The starting design was a 122-residue nanobody directed at a GFA family protein from Rhodoblastus.

Target sequence, possibly a single domain: MTTTGGCLCGNIRYTLKAEPALTVVCHCTHCQKTSGSAFSTNLVIQRADIEFTGGEMAAYDDKADSGNTLKRSFCPKCGSSIMSESSGRPGAAVLKAGSLDDPSTVKPTMQIWTRSAQPWAKFAAEMVSMEKGR

Starting nanobody: EVQLVESGGGLVQPGGSLTLSCAASGSKKKIILMAWYRQAPGKKRELVAGIVEEGFDNYMDSVKGRFTISRDNAKNSVYLQMNSLRAEDTAVYYCAALALDGGGDSEFTGYWGQGTLVTVSS

Modelled complex:
């Protein structure tokens, strides 16, 4: 079973060589702005398990409170958000679930920053909830 | 840097039991979730069970009632008690941890161990 995804316009494509380890919904305000939504849905996976084909991604270097740079990668042609990587944590990636070809298979099990959650955003699935990123 | 060390794998008969252990070391960050997942040859990795710092746990359907995940926060360790083992449980089992550093949407990072082999042989 092969999981694939990419951007809206097809410029960025990828294949996952392993199931993502964890699926987390993040309600923080940076996620809201970068996703253009009430939250981001994130798949935590080893970077080496994502095999990209096609064009190159553009990136925005978002400065984290930790002092690390969070590199947010997206398609330069259509703007689709694809993944992020922290400068403090090499070898890991946070893939945006909306870029999967079939995101209906995603099963979020945790949500973070619920103190920033929009009151109109509700989930059918039960999740472990954390008011902050801890 | 978080380092995860698994132990407890081995060869076991169907119906038998094993306890997997995983210790996390080297982290100055709060580990908010620890988990076990497994990968059998030719299959994708599966999330077997997860447990958050506050003791909330979840299991994949096929192991419910047979496996129990637990966590010792003082030792930064996670355990998987596997009972009533079946041939289908044969896989390499990996410890995973999720650490968050605050800020943004995205300073959570998964860490994975090297894996420990569990073989259930009839």
């Amino acid at each position: 079973m092969t999981t694939t995804g990419g951007c809206l316009c097809g410029n960025i494509r990828y294949t996952l060589k392993a199931e993502p380890a964890l699926t987390v919904v993040c309600h923080c305000t940076h996620c809201q702005k970068t996703s253009g939504s009430a939250f981001s849905t994130n798949l935590v996976i080893q970077r080496a398990d994502i095999e990209f084909t096609g064009g190159e991604m553009a990136a925005y270097d978002d400065k984290a409170d930790s002092g690390n740079t969070l590199k947010r990668s997206f398609c330069p042609k259509c703007g689709s958000s694809i993944m992020s990587e922290s400068s403090g944590r090499p070898g890991a990636a946070v893939l945006k679930a909306g870029s999967l070809d079939d995101p209906s298979t995603v099963k979020p099990t945790m949500q973070i920053w619920t103190r920033s959650a929009q009151p109109w955003a509700k989930f059918a699935a039960e999740m472990v909830s954390m008011e902050k990123g801890r | 840097e978080v380092q995860l060390v698994e132990s407890g794998g081995g060869l076991v008969q169907p119906g038998g039991s094993l306890t997997l252990s995983c210790a996390a070391s080297g982290s100055k960050k709060k580990i908010i979730l620890m988990a076990w997942y497994r990968q059998a040859p030719g299959k994708k990795r599966e999330l077997v069970a997860g447990i958050v710092e506050e003791g909330f746990d979840n299991y994949m359907d096929s192991v419910k009632g047979r496996f129990t995940i637990s966590r010792d926060n003082a030792k930064n360790s996670v355990y998987l008690q596997m009972n009533s083992l079946r041939a289908e449980d044969t896989a390499v089992y990996y410890c995973a941890a999720l650490a968050l550093d605050g800020g943004g949407d995205s300073e959570f990072t998964g860490y994975w161990g090297q894996g420990t082999l569990v073989t259930v042989s009839s």

All structures were computed, and each statement about binding is a prediction from a modeled interface, not a measurement. Numbering is sequential along each chain and follows no antibody scheme.

The nanobody sat on the target through its CDR loops and framework. In CDR3, F108 lay against target V24, N42, V44, V94 and I112, while D101 and D105 formed salt bridges with target R89 and R72, respectively. Binder I32, L33, V52 and F56 covered a hydrophobic patch made of target L22, M110, V128 and M130. Framework Y37 and W112 met target A21, and framework K44 and R45 paired with target E19 and D49.

## Candidate 1

I32V, S106P and E107R were tried together. I32 had touched target M110 and M130, S106 had made only light contact, and E107 had hydrogen-bonded to target S66 and N68. By the model, the candidate was about as likely to bind as the start, which remained the parent. Valine kept only target M110, proline met target C26 and N42, and arginine traded the hydrogen bonds for contact with target L70. Gains and losses may have balanced.

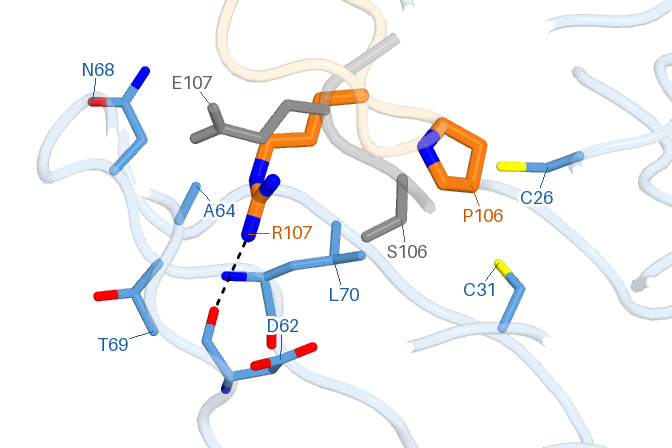
E107R and S106P near target C26, N68 and L70, with old side chains gray, new ones orange and target residues blue. In every panel, a dashed line is a polar contact in that particular model; the text follows the consensus of the predictions, so the two can differ.

## Candidate 2

E107R was combined with K30N in CDR1 and V52F in CDR2. K30 had grazed target R134, and V52 had rested on target M110 and V128. The model judged binding far less likely. It found no reliable pose, so contacts could not explain the drop.

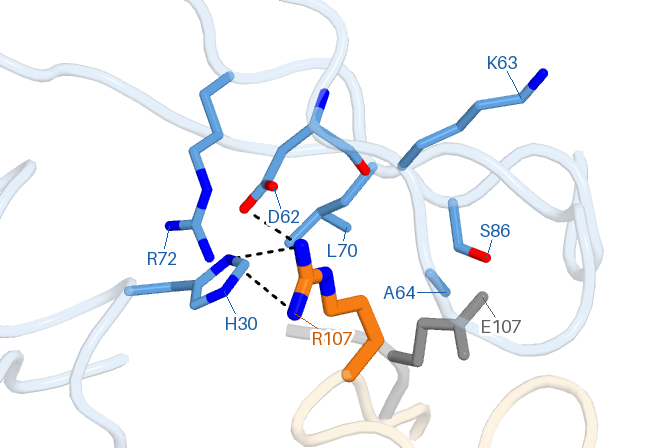
E107R with target D62, A64, L70 and R72.

## Candidate 3

L98I, G103R, D105L and F108L all fell in CDR3. L98 had touched target L22, G103 had skimmed target D65 and W113, D105 had paired with target R72, and F108 had covered a valine-rich surface. This candidate was less likely to bind, by the model, and could not be placed with confidence. Losing the ring or the salt bridge may have contributed, but neither was isolated.

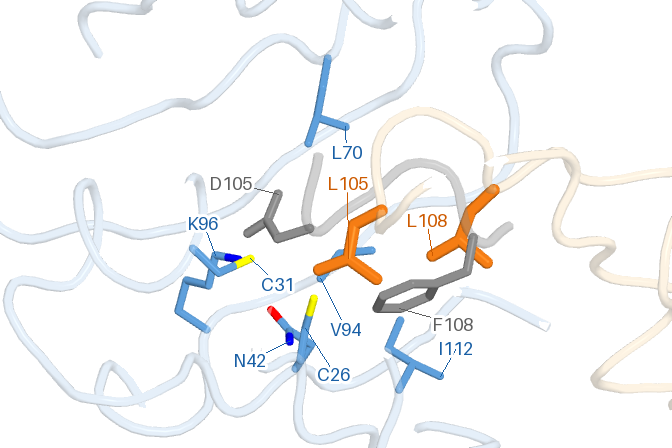
D105L and F108L with target C31, N42, V94 and I112.

## Candidate 4

K30N, L33F, V52F and F56I altered CDR1 and CDR2. L33 had contacted target L22 and M110, and F56 had shared target V128 with V52. Predicted binding became far more likely, and all four mutations passed into the new parent.

F52 spanned target L22, T109, M110 and V128, and F33 lay on target L22, while N30 and I56 made little or no contact. Framework R45 and L47 gained backbone hydrogen bonds with target E19. The rings plausibly covered the hydrophobic patch better, although candidate 2 showed that K30N and V52F did not guarantee a gain.

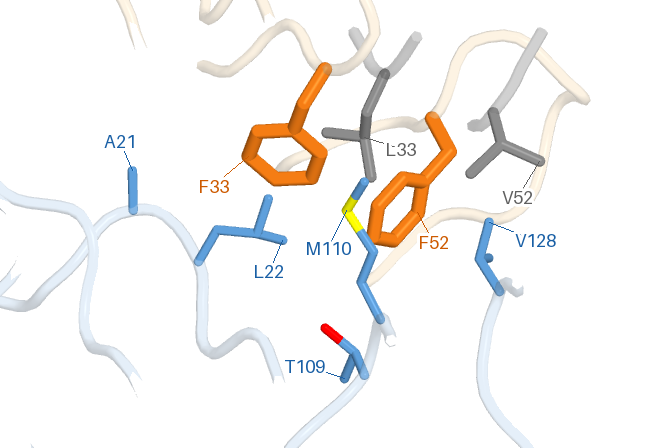
V52F and L33F with target L22, T109, M110 and V128.

## Candidate 5

The mutations were E54A, I56V, L100F and S106K. E54 and, faintly, I56 had touched target V128, L100 had met target G133, and S106 had been loosely engaged. Binding was far less likely in the model. F100 spread across target M110, I112, M130, G133 and R134, and K106 reached target C28, but A54 and V56 lost steady contact. The wider CDR3 footprint may not have offset losses in CDR2 or a poorly placed lysine charge.

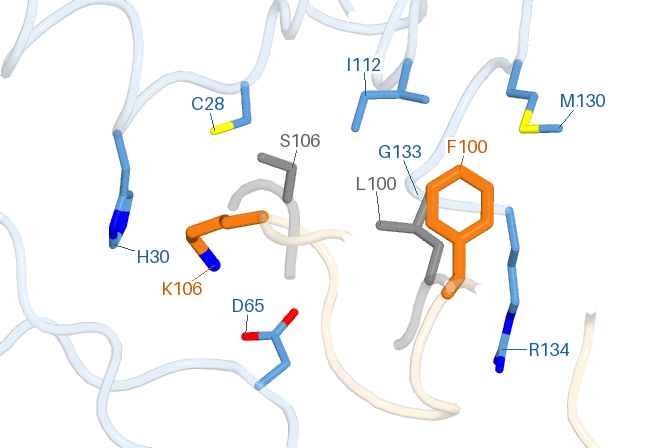
L100F and S106K with target C28, I112, M130 and R134.

## Candidate 6

This candidate carried G102Y, D105E, F108A and Y111E. In the parent, D105 had bonded with target H30 and R72, F108 had rested on target V24 and V44, and the other two were peripheral. The model rated it less likely to bind. E105 hydrogen-bonded to target T29 and S116, and E111 paired with target R89, yet A108 scarcely reached the surface and binder E107 lost its hydrogen bonds. New polar contacts probably could not replace the ring's packing.

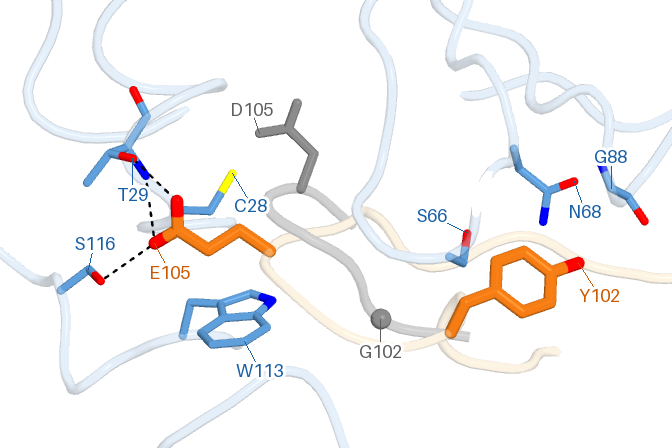
D105E and G102Y with target T29, S66, W113 and S116.

## Candidate 7

N58K joined S106P and E107R. N58 had lacked a steady partner, whereas E107 had hydrogen-bonded to target S66, N68 and S86. Modeled binding became less likely. All three new side chains only brushed the target, and binder L47, F52 and E54 lost some packing, suggesting a disturbance that spread beyond CDR3.

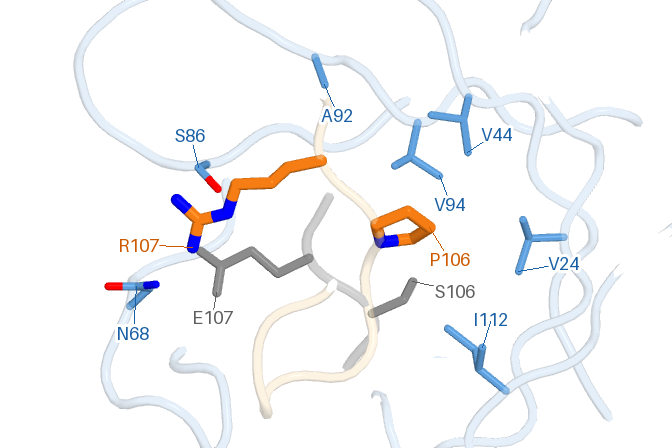
E107R and S106P with target N68, S86 and I112, the parent overlaid on the candidate's pose.

## Candidate 8

I56M, L100Y, G103L and G104Y changed lightly engaged positions near target V128, G133 and D65. The predicted likelihood of binding was essentially unchanged, and the parent stayed. M56 contacted target T109, E126 and V128, L103 met target D65 and W113, and Y104 met target A64 and L70. Y100 covered the same residues as F100 in candidate 5. The added contacts brought no evident benefit.

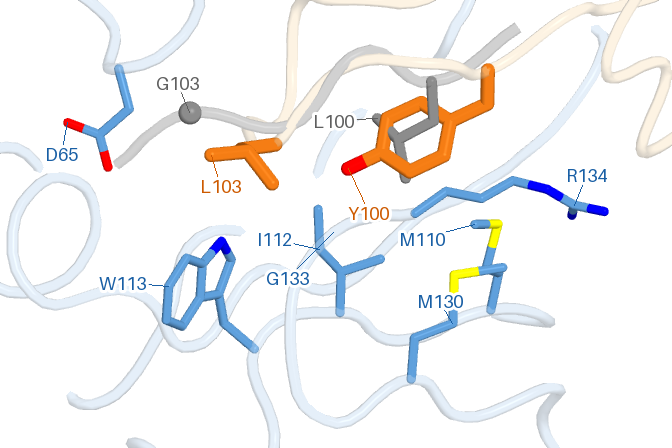
L100Y and G103L with target D65, M110, W113 and G133.

## Candidate 9

D105G and E107R, which removed the acids bonded to target H30, R72, S66, N68 and S86, came with G110N beside target A92. By the model, the result was far less likely to bind. No dependable pose emerged, leaving the cause unresolved.

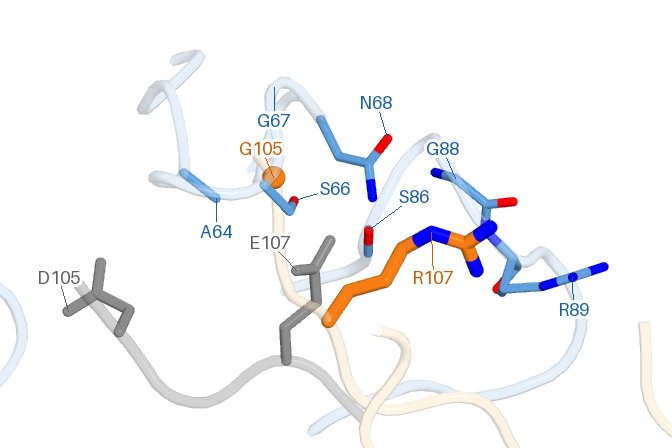
D105G and E107R laid onto the parent's pose, with target S66, N68 and S86.

## Candidate 10

F52V reversed an earlier mutation, alongside I56Y, D105G and S106A. F52 had stretched from target L22 to V128, and D105 had held target H30 and R72. The model made binding far less likely. The pose shifted: V52 no longer reached target L22 or T109, and framework Y37 lost its hydrogen bonds to the target backbone. Y56 and A106 gained packing on target M127 and C26, respectively. The ring at binder position 52 may have helped seat the framework.

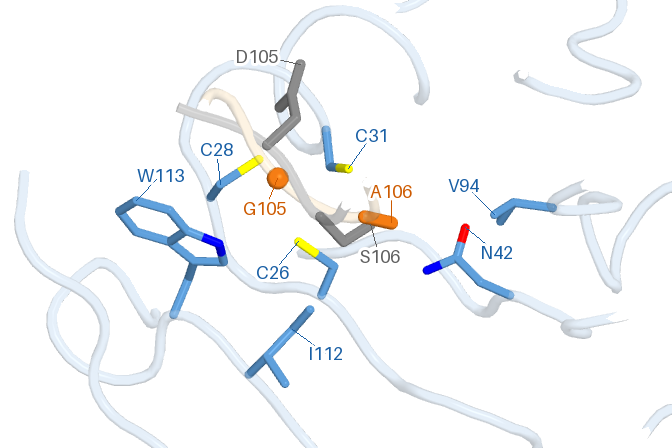
D105G and S106A with target C26, C28 and W113.

## Candidate 11

I32W, G103R and T109Q were introduced. Binder I32 had touched target M110 and M130, G103 had been marginal, and binder T109 had leaned on target R89. This combination was predicted to be far less likely to bind. W32 contacted target L22 and M110, R103 and Q109 hardly engaged, and binder F52 lost target T109. Tryptophan may have crowded the patch it shared with F52.

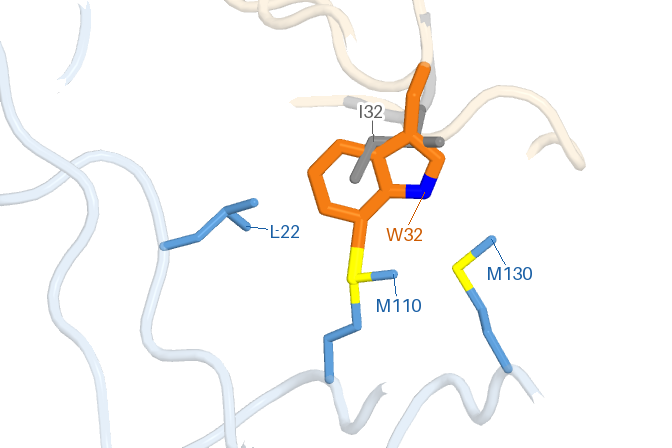
I32W with target L22, M110 and M130.

## Candidate 12

F33G and F52Y changed both rings on target L22, while L100N and G110Y changed residues beside target G133 and A92. The computed likelihood of binding fell sharply. G33 lost steady contact, and Y52 hydrogen-bonded to the backbone of target A21 but left target T109, M110 and V128. N100 and Y110 also bonded to the target backbone, apparently without compensating for the uncovered hydrophobic patch.

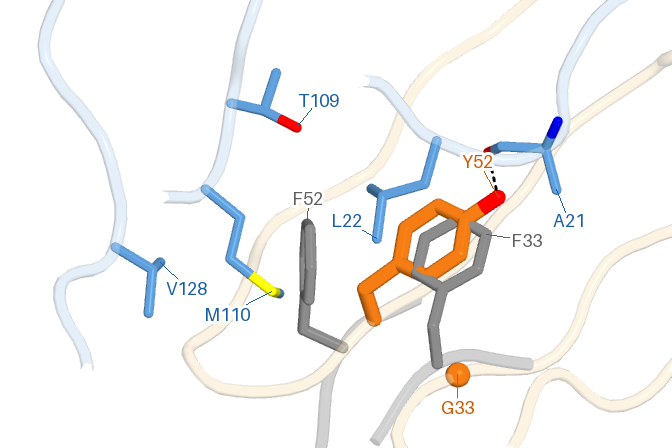
F52Y and F33G with target A21, L22, M110 and V128.

## Candidate 13

I32L and L98Y accompanied the charge reversal D105K. I32 had met target M110 and M130, L98 target L22 and V44, and D105 target R72. The candidate came out less likely to bind in the model. L32 kept only target M110, Y98 exchanged target L22 for A21, and K105 lay along target C28, H30 and W113 without a salt bridge. Poorer hydrophobic fit or a positive charge near target R72 could have been responsible.

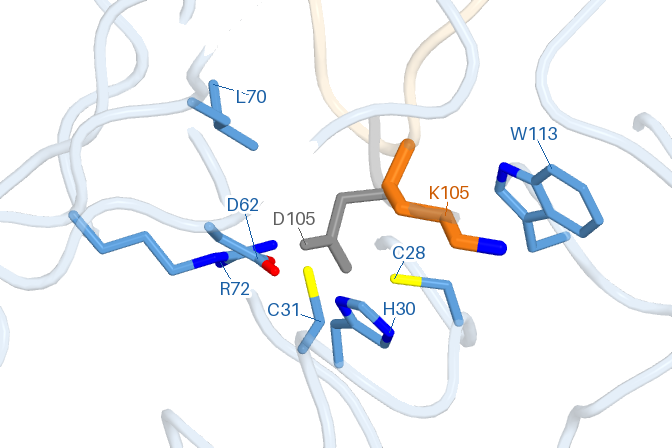
D105K with target C28, H30, R72 and W113.

## Candidate 14

I31L, at a position without steady target contact, was combined with D105G and E107R, again removing the acids bonded around target R72 and N68. The model found binding more likely, and this candidate became the parent.

R107 hydrogen-bonded to the backbone of target D62 and lay against target L70. G105 made only glancing contacts, binder S106 gained a hydrogen bond to target N42, and L31 still had no steady partner. Glycine may have let the loop settle around the arginine in this setting. Candidate 9 differed only in carrying G110N instead of I31L, so G110N was probably harmful, I31L indirectly helpful, or both.

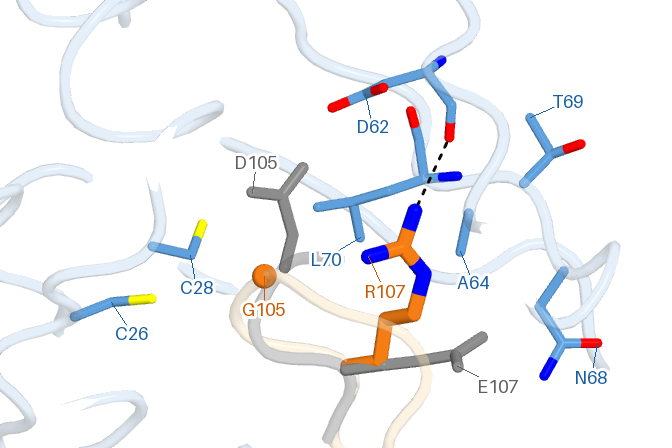
D105G and E107R with target C28, D62, N68 and L70.

## Candidate 15

The mutations were F52Y, L98V, L100Q and G103F. F52 had covered target L22, M110 and V128, L98 target L22 and V44, and L100 target I112, G133 and R134, while G103 had touched little. Binding was far less likely, by the model, and no trustworthy pose was available to explain why. As in candidate 12, added polarity at binder positions 52 and 100 was a possible cause.

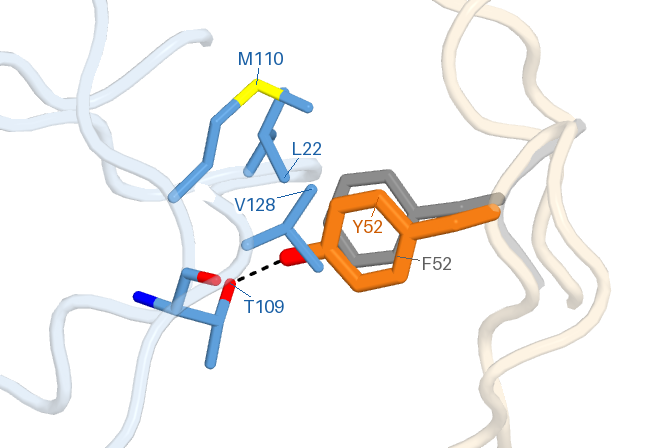
F52Y with target L22, T109, M110 and V128.

## Candidate 16

F33Y altered a ring on target A21 and L22, and G103Y, G104W and G110F replaced glycines that had only skimmed the target. The model considered this candidate less likely to bind. Y33 kept its partners and each new CDR3 ring found packing, but framework K44 and R45 lost hydrogen bonds to target T3 and K17. The added bulk may have displaced the framework.

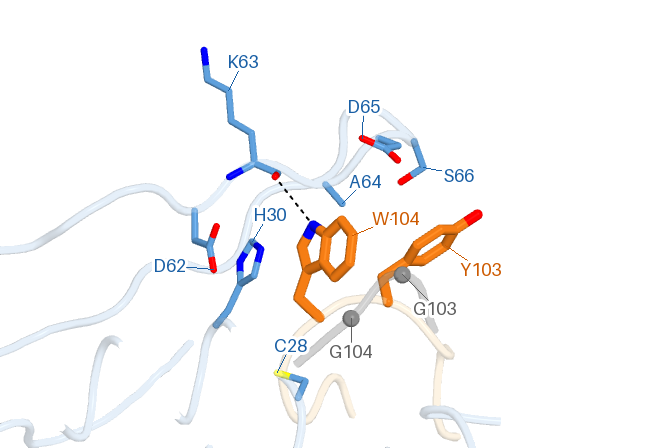
G104W and G103Y with target H30, K63, A64 and S66.

## The final design and what the predictions favored

Candidate 14 was the best overall and, by the model, far more likely to bind than the start. It carried K30N, I31L, L33F, V52F, F56I, D105G and E107R.

Final sequence: EVQLVESGGGLVQPGGSLTLSCAASGSKKNLIFMAWYRQAPGKKRELVAGIFEEGIDNYMDSVKGRFTISRDNAKNSVYLQMNSLRAEDTAVYYCAALALDGGGGSRFTGYWGQGTLVTVSS

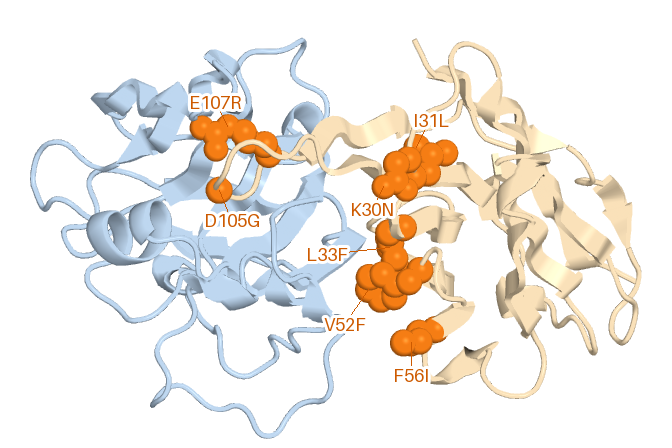
The final complex, with the target pale blue, the binder pale orange and side chains that differ from the start as orange spheres.

Because mutations always came in groups, preferences at single positions remain inferences. The predictions favored nonpolar cover for target L22, M110 and V128, supplied by binder F33 and F52 with the aliphatic I32 and L98. They also favored keeping binder F108 on target V24 and V44. The framework carried much of the interface: Y37, K44, R45 and L47 hydrogen-bonded along the target's N-terminal region, R45 paired with target D49, and W112 rested on target I45 and Q46. In CDR3, the preferred combination was a flexible G105, a hydrogen-bonding S106 and a long, basic R107, with G110 retained.

The predictions disfavored candidates that shrank binder F33, F52 or F108, added a hydroxyl to F33 or F52, put tryptophan at position 32, or replaced L98 or G110. Extra bulk in CDR3 often added contacts but never improved predicted binding, so the model favored preserving the hydrophobic cover and framework hydrogen bonds over enlarging the footprint.